# Designing a minibinder against bacterial methylmalonyl-CoA epimerase

Target sequence: MKIKRIAHIGVAVADSEKASQFYTDMLGLSLESNEMVGELQVHFVPVGGTNIELCQSTTEDGVIAKWIAKRGEGVQHVAYEVEDIDAALEELKAKGVPLLDQTPRLGAHKARIAFIHPKATNGVLTELCEYPKDH

Starting binder, 72 residues: MTPEEFVEELKKLPDEEALKKLIAYANEVAENNPDARGLSKDTIRERLIFASMDLEDEGITPAEALKKVFFN

Computed backbone of the complex, before any changes:
């Protein structure tokens, strides 16, 4: 498979606007946008072609709220952009890599995504993603 | 096979084999019977992610992980 880049690093935070201030005010980075992605409030901070995504659940039962309750704030997942996610998943299956997703599913920004089982990645929840060609 | 019956099957297997069967079973139920036990496809997958992290961090068994996906 061909890994193109780290597309994004998802960070679980209790307050994404407040968390973004470190990146803008202390690191001198720029906020690209803040958007609702499902129930999540997400602040997008681009760094050299990789986005830091500061993710806040806006519901008590939201996925990030549950993550924080169990595991605290911090890096929640890392996403690698691949050129061809179908071929990438078939290659990983042939190598015996455990996958959480056997086939791609729809993710944010019309990406096709799949999660690798964290047993394969030392406990780091890891995503493969392929963006539409006109992304 | 019901999740209750499948929990008992997983308990009989070495952990490596049980893990592979857990993932396959959860994906099959999510794709082919998304309203099983009143759980949506997205809920099953979210719970599978959390249970998989617990396998790595807390060392729970695949049978215990299956329970986290379907029973709570």
């Amino acid at each position: 498979m061909k890994i193109k880049r780290i597309a994004h690093i998802g960070v679980a935070v209790a307050d994404s606007e407040k968390a973004s201030q470190f990146y803008t005010d202390m690191l001198g980075l720029s906020l690209e946008s803040n958007e609702m992605v499902g129930e999540l409030q997400v602040h997008f901070v681009p760094v050299g072609g990789t986005n830091i995504e500061l993710c806040q659940s806006t519901t008590e039962d939201g996925v990030i709220a549950k993550w924080i309750a169990k595991r605290g704030e911090g890096v929640q997942h890392v996403a690698y952009e691949v050129e061809d996610i179908d071929a990438a998943l078939e290659e990983l299956k042939a190598k015996g890599v455990p996958l959480l997703d056997q086939t791609p599913r729809l993710g944010a920004h019309k990406a096709r995504i799949a999660f690798i089982h964290p047993k394969a990645t030392n406990g780091v929840l890891t995503e493969l993603c392929e963006y539409p060609k006109d992304h | 096979m019901t999740p209750e019956e499948f929990v008992e099957e997983l308990k009989k297997l070495p952990d490596e084999e049980a893990l592979k069967k857990l993932i396959a079973y959860a994906n099959e139920v999510a794709e082919n019977n998304p309203d099983a036990r009143g759980l949506s496809k997205d809920t099953i997958r979210e719970r599978l992610i959390f249970a998989s992290m617990d396998l790595e961090d807390e060392g729970i068994t695949p049978a215990e992980a299956l329970k986290k996906v379907f029973f709570n």

The binder meets the epimerase mainly through helix 3, with some help from helix 2. The site includes a helical stretch of the target (Val63, Lys66, Trp67, Lys70, Arg71), a nonpolar patch (Leu100, Phe115, Leu125), the neighboring Asp101, Gln102 and Arg105, and a segment from His117 to Gly123.

All structures and binding effects here are computed estimates that still await experimental confirmation. Each design is compared with the baseline, the best design up to that point. Mutations are always in the binder, and residues numbered above 60 are the target's unless stated otherwise.

## Helix 3 and the target's helical stretch

Should I expect E46K to boost binding?

No, expect a decline. The binder's Glu46 rests against the target's Val63 and forms a salt bridge with Lys66. The mutant yields no reliable pose, so its contacts are unknown, but a lysine here would plausibly repel Lys66.

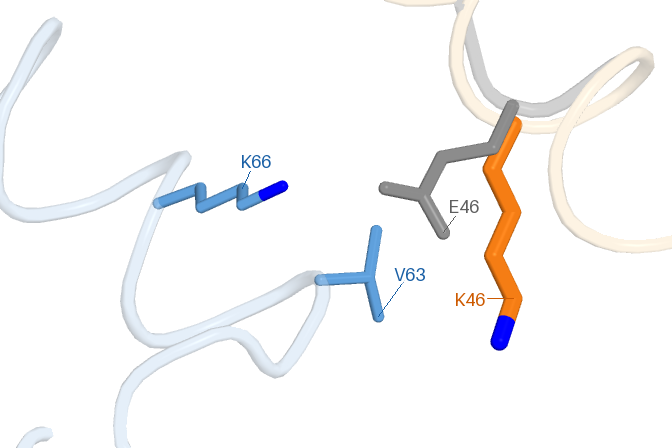
E46K beside the target's Val63 and Lys66, with the old side chain in gray, the new in orange and target residues in blue. Here and below, any dashes link polar atoms that lie close in one sampled model; the text counts only contacts that most of the models share.

Gain, loss or no change from F50H/D57E?

Essentially no predicted change, so the baseline stays. The binder's His50 keeps the phenylalanine's contacts with Val63, Lys66 and Trp67 and adds hydrogen bonds involving Val63 and Arg71. Glu57 pairs with Arg71 just as Asp57 does. Elsewhere, the binder's Asp42 and Glu46 lose salt bridges and its Arg47 nears the like-charged Lys66, perhaps offsetting the new bonds.

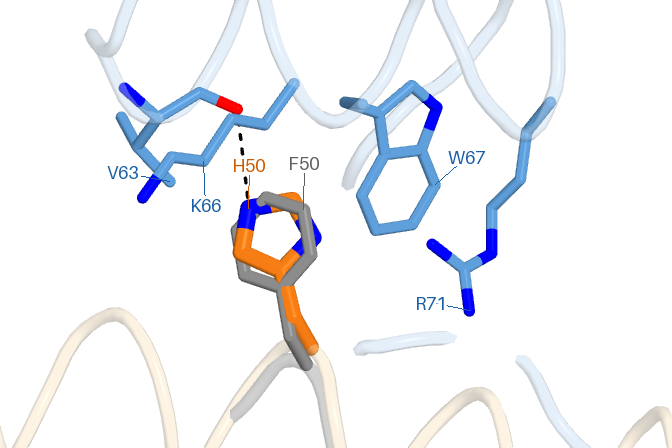
F50H with the target's Val63, Lys66, Trp67 and Arg71.

If M53I/D54K were made, would you call the result a stronger or weaker binder?

Weaker, by prediction. The binder's Met53 lies against Trp67, Arg71 and Pro118, while Asp54 bridges to Lys70 and Arg71. No dependable pose emerges for the mutant. Lysine facing positive charges is a likely problem, though branched isoleucine may also fit poorly where flexible methionine sits.

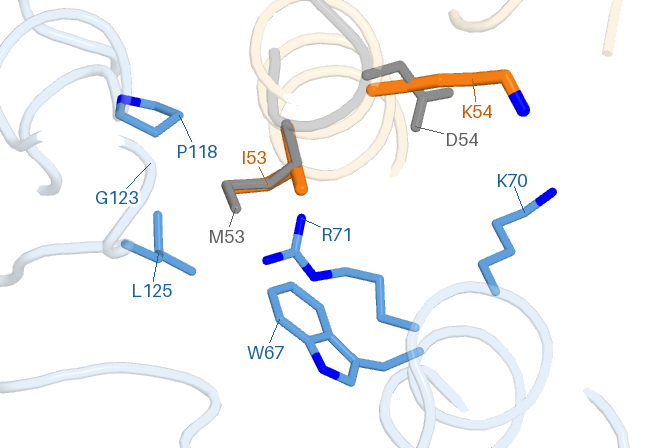
M53I/D54K near the target's Trp67, Lys70, Arg71 and Pro118.

## Helix 3 around the target's His117 and Leu125

How does the E56Y/L66A design stack up against the baseline on binding?

Ahead of it in the prediction, so it becomes the baseline. The binder's Glu56 touches Pro118, Lys119 and Gly123 without forming a salt bridge. Tyr56 lies along Lys119, Asn122 and Gly123 and hydrogen-bonds to the Asn122 backbone. The gain comes despite lost salt bridges at the binder's Asp42 and Arg45. Binder position 66, in helix 4, has no lasting target contact either way, so the ring is the likelier cause, though it is not tested alone.

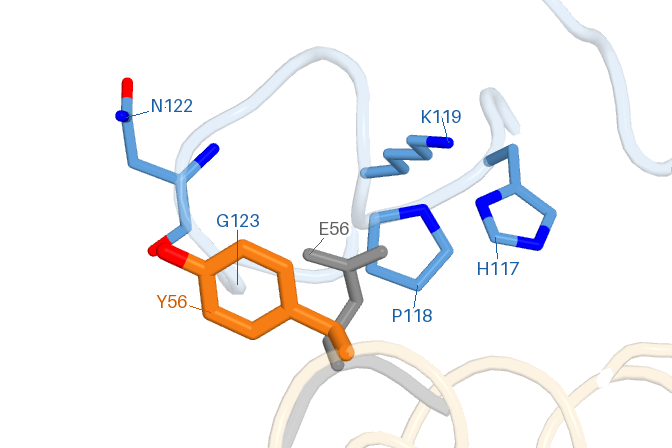
E56Y with the target's His117, Pro118, Lys119, Asn122 and Gly123.

May I ask whether I49H/M53Y is bad news for binding?

Yes, the prediction is much worse. In the baseline, the binder's Ile49 nestles against Phe115 and Leu125, and Met53 against Trp67, Arg71 and Pro118. The mutant cannot be placed with confidence. Polar histidine may suit the greasy patch badly, and tyrosine may be too bulky for the methionine's space.

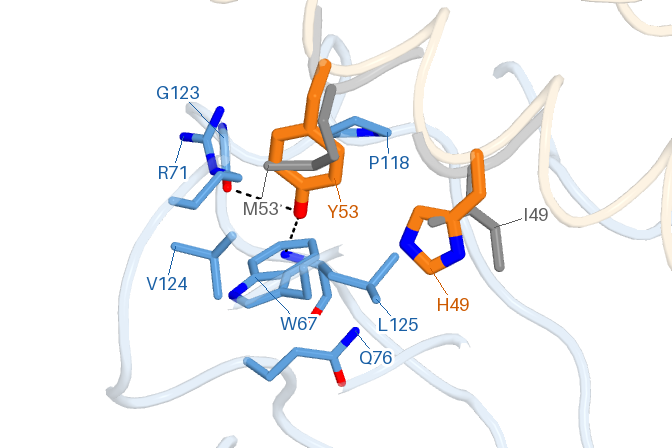
I49H/M53Y near the target's Trp67, Arg71, Pro118 and Leu125.

So if I introduce L55Q, does binding go down?

No, predicted binding goes up, and the mutation is kept. Leucine and glutamine both only graze the target's His117, so direct contact explains little. The changes lie nearby: the binder's Arg45 regains its salt bridge with Asp101, Tyr56 reaches Pro118, and Ser52 gains contact with Leu100 while losing its hydrogen bond to His117. The helix may be settling a little differently.

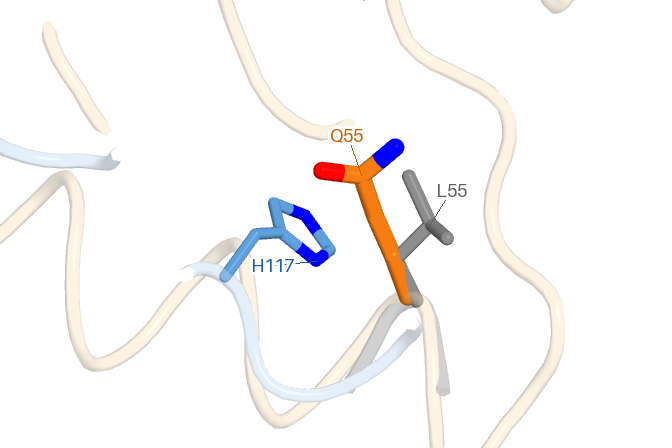
L55Q beside the target's His117.

## The binder's contacts near Val63 and Asp101

Should I expect E31R/F50M to boost binding?

No, expect a steep decline. The binder's Glu31, in helix 2, has no regular partner on the target, whereas Phe50 covers Val63, Lys66 and Trp67. With no trustworthy mutant pose, the cause is unclear. Methionine may replace the ring poorly, or the added positive charge may be unwelcome near a lysine-rich site.

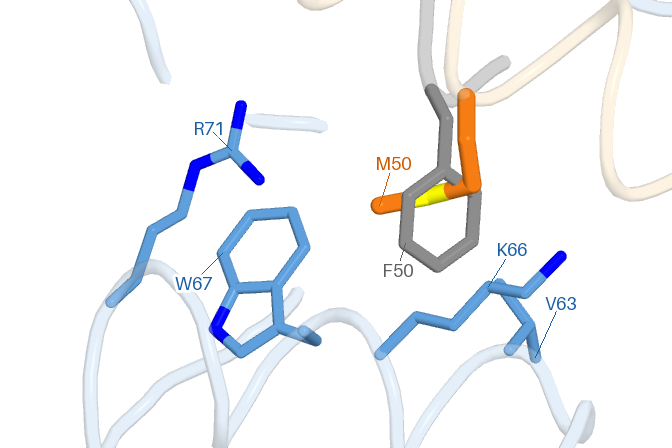
F50M with the target's Val63, Lys66, Trp67 and Arg71.

Gain, loss or no change from R45H/F50T?

A predicted gain, and both mutations carry forward. The binder's Arg45 pairs with Asp101 but also sits close to the positive Arg105. His45 hydrogen-bonds to Asp101 and still leans on Arg105, probably with less repulsion. Thr50 only brushes Val63 and Arg71, and the binder's Glu46 loses its bridge to Lys66. Histidine therefore looks the likelier source of the gain, and a ring at position 50 is evidently not essential.

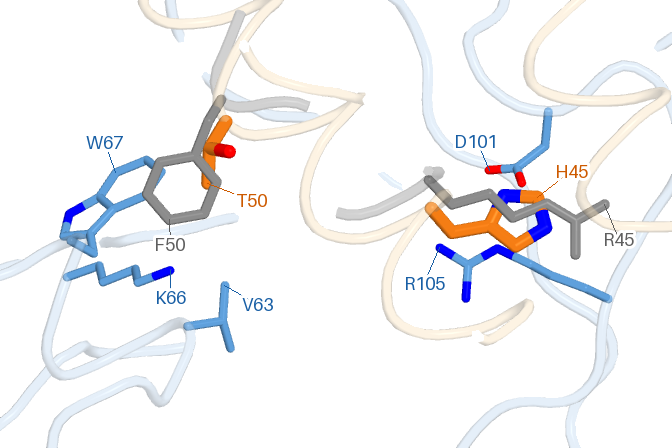
R45H/F50T with the target's Val63, Lys66, Trp67, Asp101 and Arg105.

## Helix 2 and binder position 56

If L19I/Y56H were made, would you call the result a stronger or weaker binder?

Much weaker, as modelled. The binder's Leu19 rests on His117, which Ile19 scarcely reaches. His56 gives up the tyrosine's contact with Lys119 and bonds to the backbone of Gly123 instead of Asn122. The binder's Ile23 also loses contact with Gln102, and Asn27 its hydrogen bond there. Both helices seem disturbed, and either mutation could be responsible.

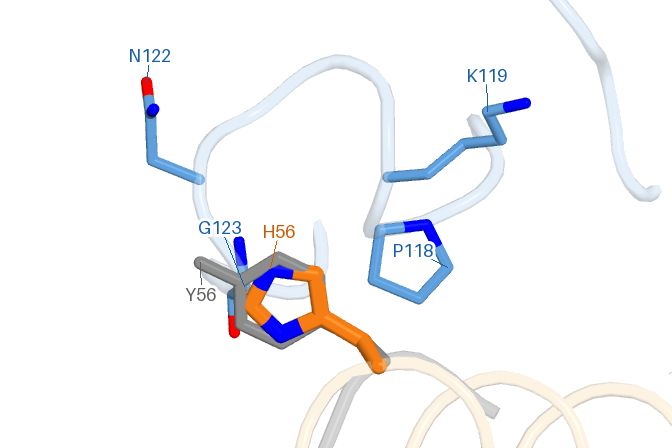
Y56H with the target's Pro118, Lys119, Asn122 and Gly123.

How does the N27D/Y56F design stack up against the baseline on binding?

Far behind it in the prediction. The binder's Asn27 hydrogen-bonds to the backbone of Leu100 and Gln102, while Asp27 holds no stable contact. Aspartate cannot donate hydrogen bonds as the amide does, and the nearby Asp101 may repel it. Phe56 keeps the tyrosine's packing but lacks its bond to Asn122.

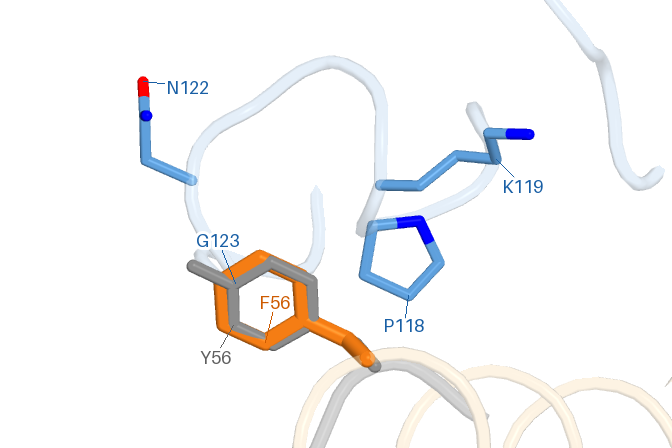
Y56F with the target's Pro118, Lys119, Asn122 and Gly123.

## The body of helix 3

May I ask whether D54H/D57P is bad news for binding?

Yes, predicted binding falls sharply. The binder's Asp54 bridges to Lys70 and Arg71, and Asp57 to Arg71. His54 merely skims Lys70, and Pro57 has no consistent contact. The whole pose shifts, costing contacts with Leu100 and Gln102 too. Removing the acids and putting proline in a helix could each contribute.

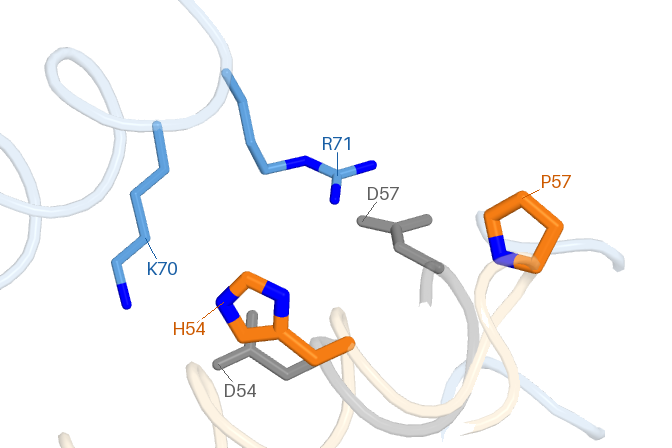
D54H/D57P with the target's Lys70 and Arg71.

So if I introduce L48D/S52P, does binding go down?

Yes, it is predicted to drop steeply. The binder's Leu48 touches Leu100, and Ser52 fits against Leu100, His117 and Pro118. No convincing pose is found for the mutant. Aspartate would put a charge against a nonpolar side chain, and proline would probably kink the main binding helix.

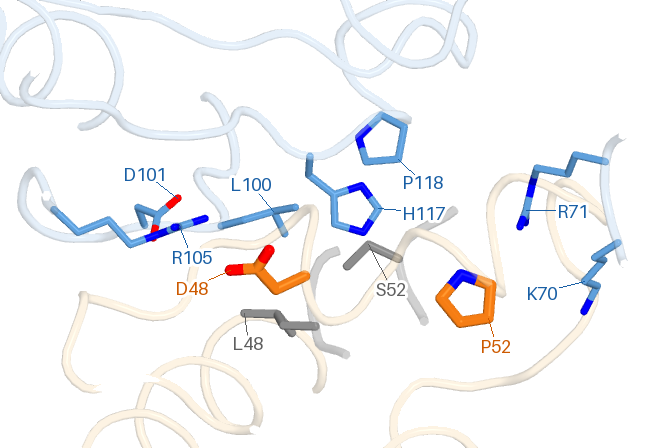
L48D/S52P laid onto the baseline's pose, near the target's Leu100, His117 and Pro118.

## Where helices 2 and 3 meet the target

Should I expect L19I/D57S to boost binding?

No, expect a decline. The binder's Ile19 again has only a glancing contact with His117, and Ile23 again loses Gln102. Ser57 still hydrogen-bonds to Arg71, but without the aspartate's charge attraction. New packing by the binder's Met53 and Asp54 apparently does not compensate.

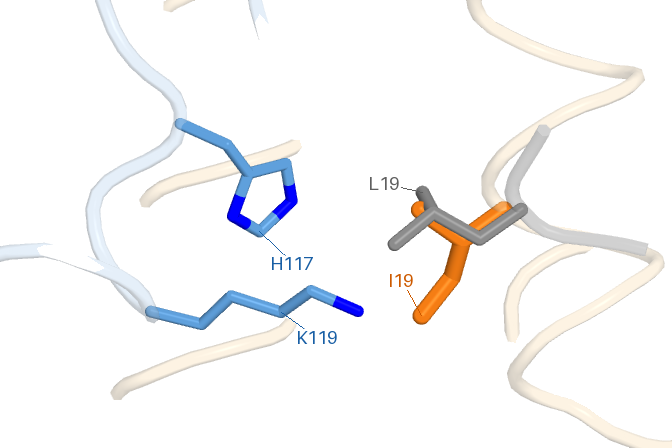
L19I with the target's His117 and Lys119.

Gain, loss or no change from I23V/Y56F?

No real change is predicted, and the baseline stands. The binder's Val23 keeps the isoleucine's contacts with Leu100 and Gln102 but loses Leu99. Phe56 packs as tyrosine does, without the bond to Asn122. This suggests that the hydroxyl is dispensable and that N27D accounts for most of the loss in N27D/Y56F.

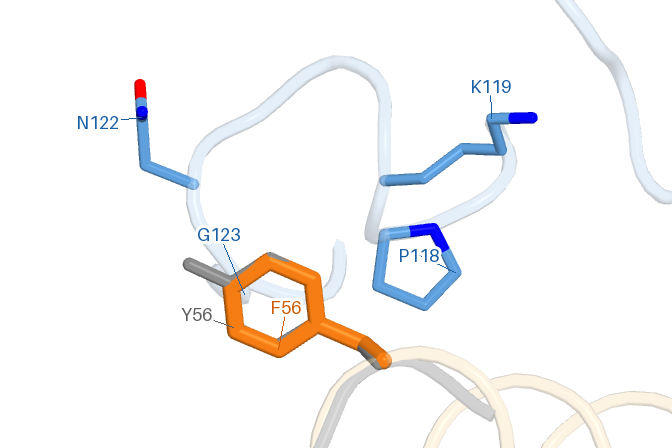
Y56F beside the target's Pro118, Lys119, Asn122 and Gly123.

If L19I/Y56L were made, would you call the result a stronger or weaker binder?

Weaker, the modelling says. The binder's Leu56 touches Pro118 and Lys119 but falls short of Asn122 and Gly123, which the ring reaches. Ile19 once more pulls back from His117, while Ile23 and Asn27 lose contacts around Gln102. Helix 2 loosens in every design containing L19I, which casts suspicion on it, although it never appears alone.

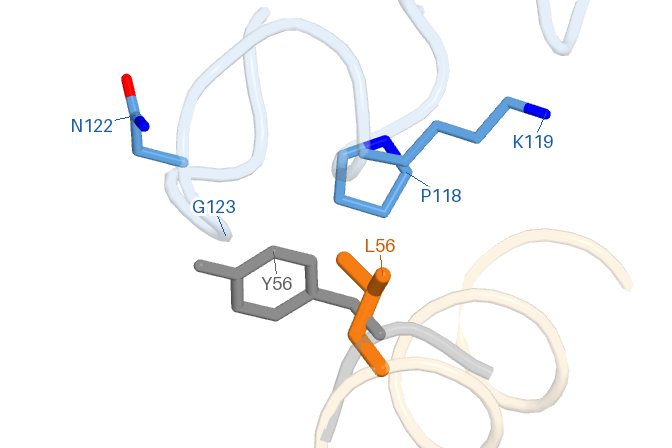
Y56L with the target's Pro118, Lys119, Asn122 and Gly123.

How does the E46M/I49V design stack up against the baseline on binding?

Far behind it, as computed. The binder's Met46 touches Val63 just as Glu46 does, and this baseline has no Lys66 salt bridge to lose. Val49 keeps Leu100 and Leu125 but no longer reaches Phe115. A gap in the nonpolar patch is a plausible cause, though losing negative charge may also matter.

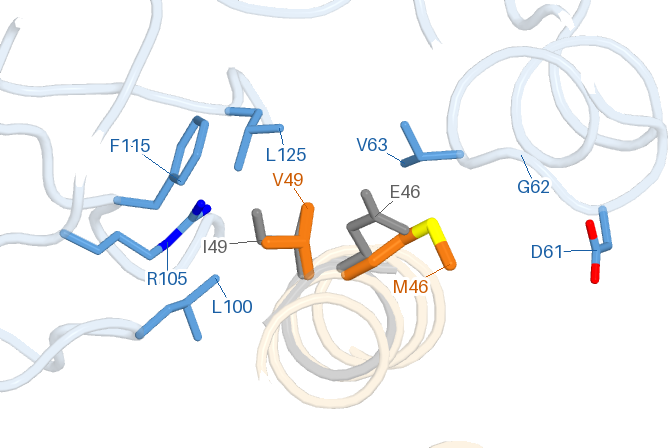
E46M/I49V near the target's Val63, Leu100, Phe115 and Leu125.

May I ask whether I23S/T50F is bad news for binding?

No, the prediction is good news, and both mutations are kept. The binder's Ile23 lies against Leu99, Leu100 and Gln102, whereas Ser23 keeps Leu100 and hydrogen-bonds to the Leu99 backbone. The smaller side chain may let helix 2 sit closer: Leu19 and Lys20 now touch Pro98, and Lys20 bonds to the Gly96 backbone. Phe50 restores the packing on Val63, Lys66 and Trp67 that threonine lacks. Either mutation, or both, could supply the gain.

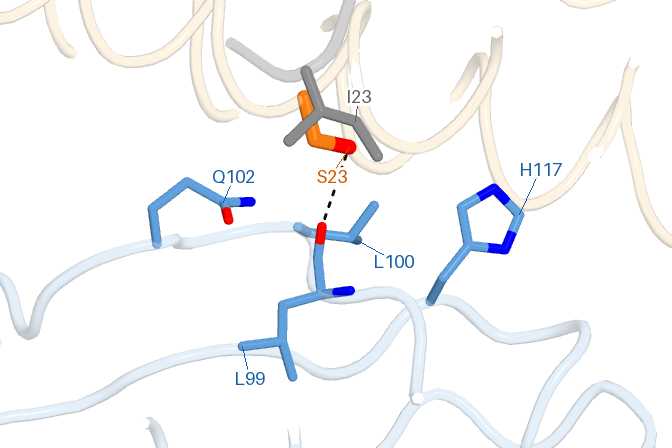
I23S with the target's Leu99, Leu100, Gln102 and His117.

## The resulting interface

The best design overall carries I23S/R45H/L55Q/E56Y/L66A, with the original Phe50 back in place. Its predicted binding is far better than the starting binder's, and its interface is modelled with confidence. Here the binder's Gln55 hydrogen-bonds to His117, and Glu46 again pairs with Lys66.

Final sequence: MTPEEFVEELKKLPDEEALKKLSAYANEVAENNPDARGLSKDTIHERLIFASMDQYDEGITPAEAAKKVFFN

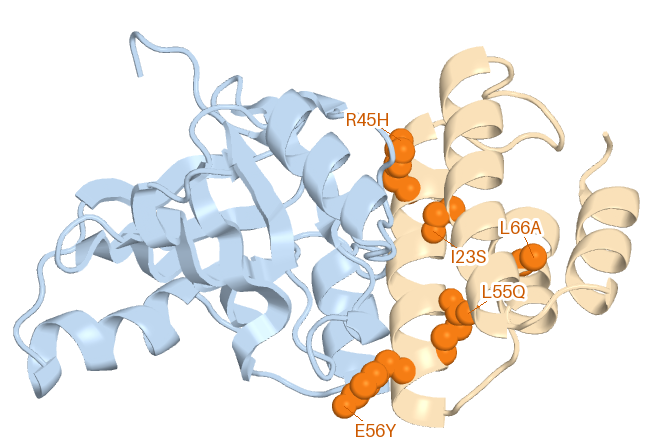
The final complex, with the target in pale blue, the binder in pale orange and side chains that differ from the start as orange spheres.

## What this target wants from a binder

The predictions favor a nonpolar center on helix 3: Leu48 against the target's Leu100, Ile49 reaching Phe115 and Leu125, and Met53 against Trp67 and Pro118, with a small Ser52 alongside. Phenylalanine suits binder position 50, although histidine and threonine appear tolerable.

Around that center, they favor acids at binder positions 46, 54 and 57, facing the target's Lys66, Lys70 and Arg71. They also favor histidine at 45, between Asp101 and Arg105, glutamine at 55, and a tyrosine or phenylalanine ring at 56 that extends toward Asn122. On helix 2, they favor Leu19, with Ser23 and Asn27 bonding to the backbone of the target's loop from Leu99 to Gln102.

The predictions argue against lysine at binder positions 46 or 54, proline in helix 3, aspartate at 27 or 48, isoleucine at 19, and replacing Ile49 or Met53 with the residues tried. Most of these warnings come from paired mutations, so the blame placed on any single residue remains an inference.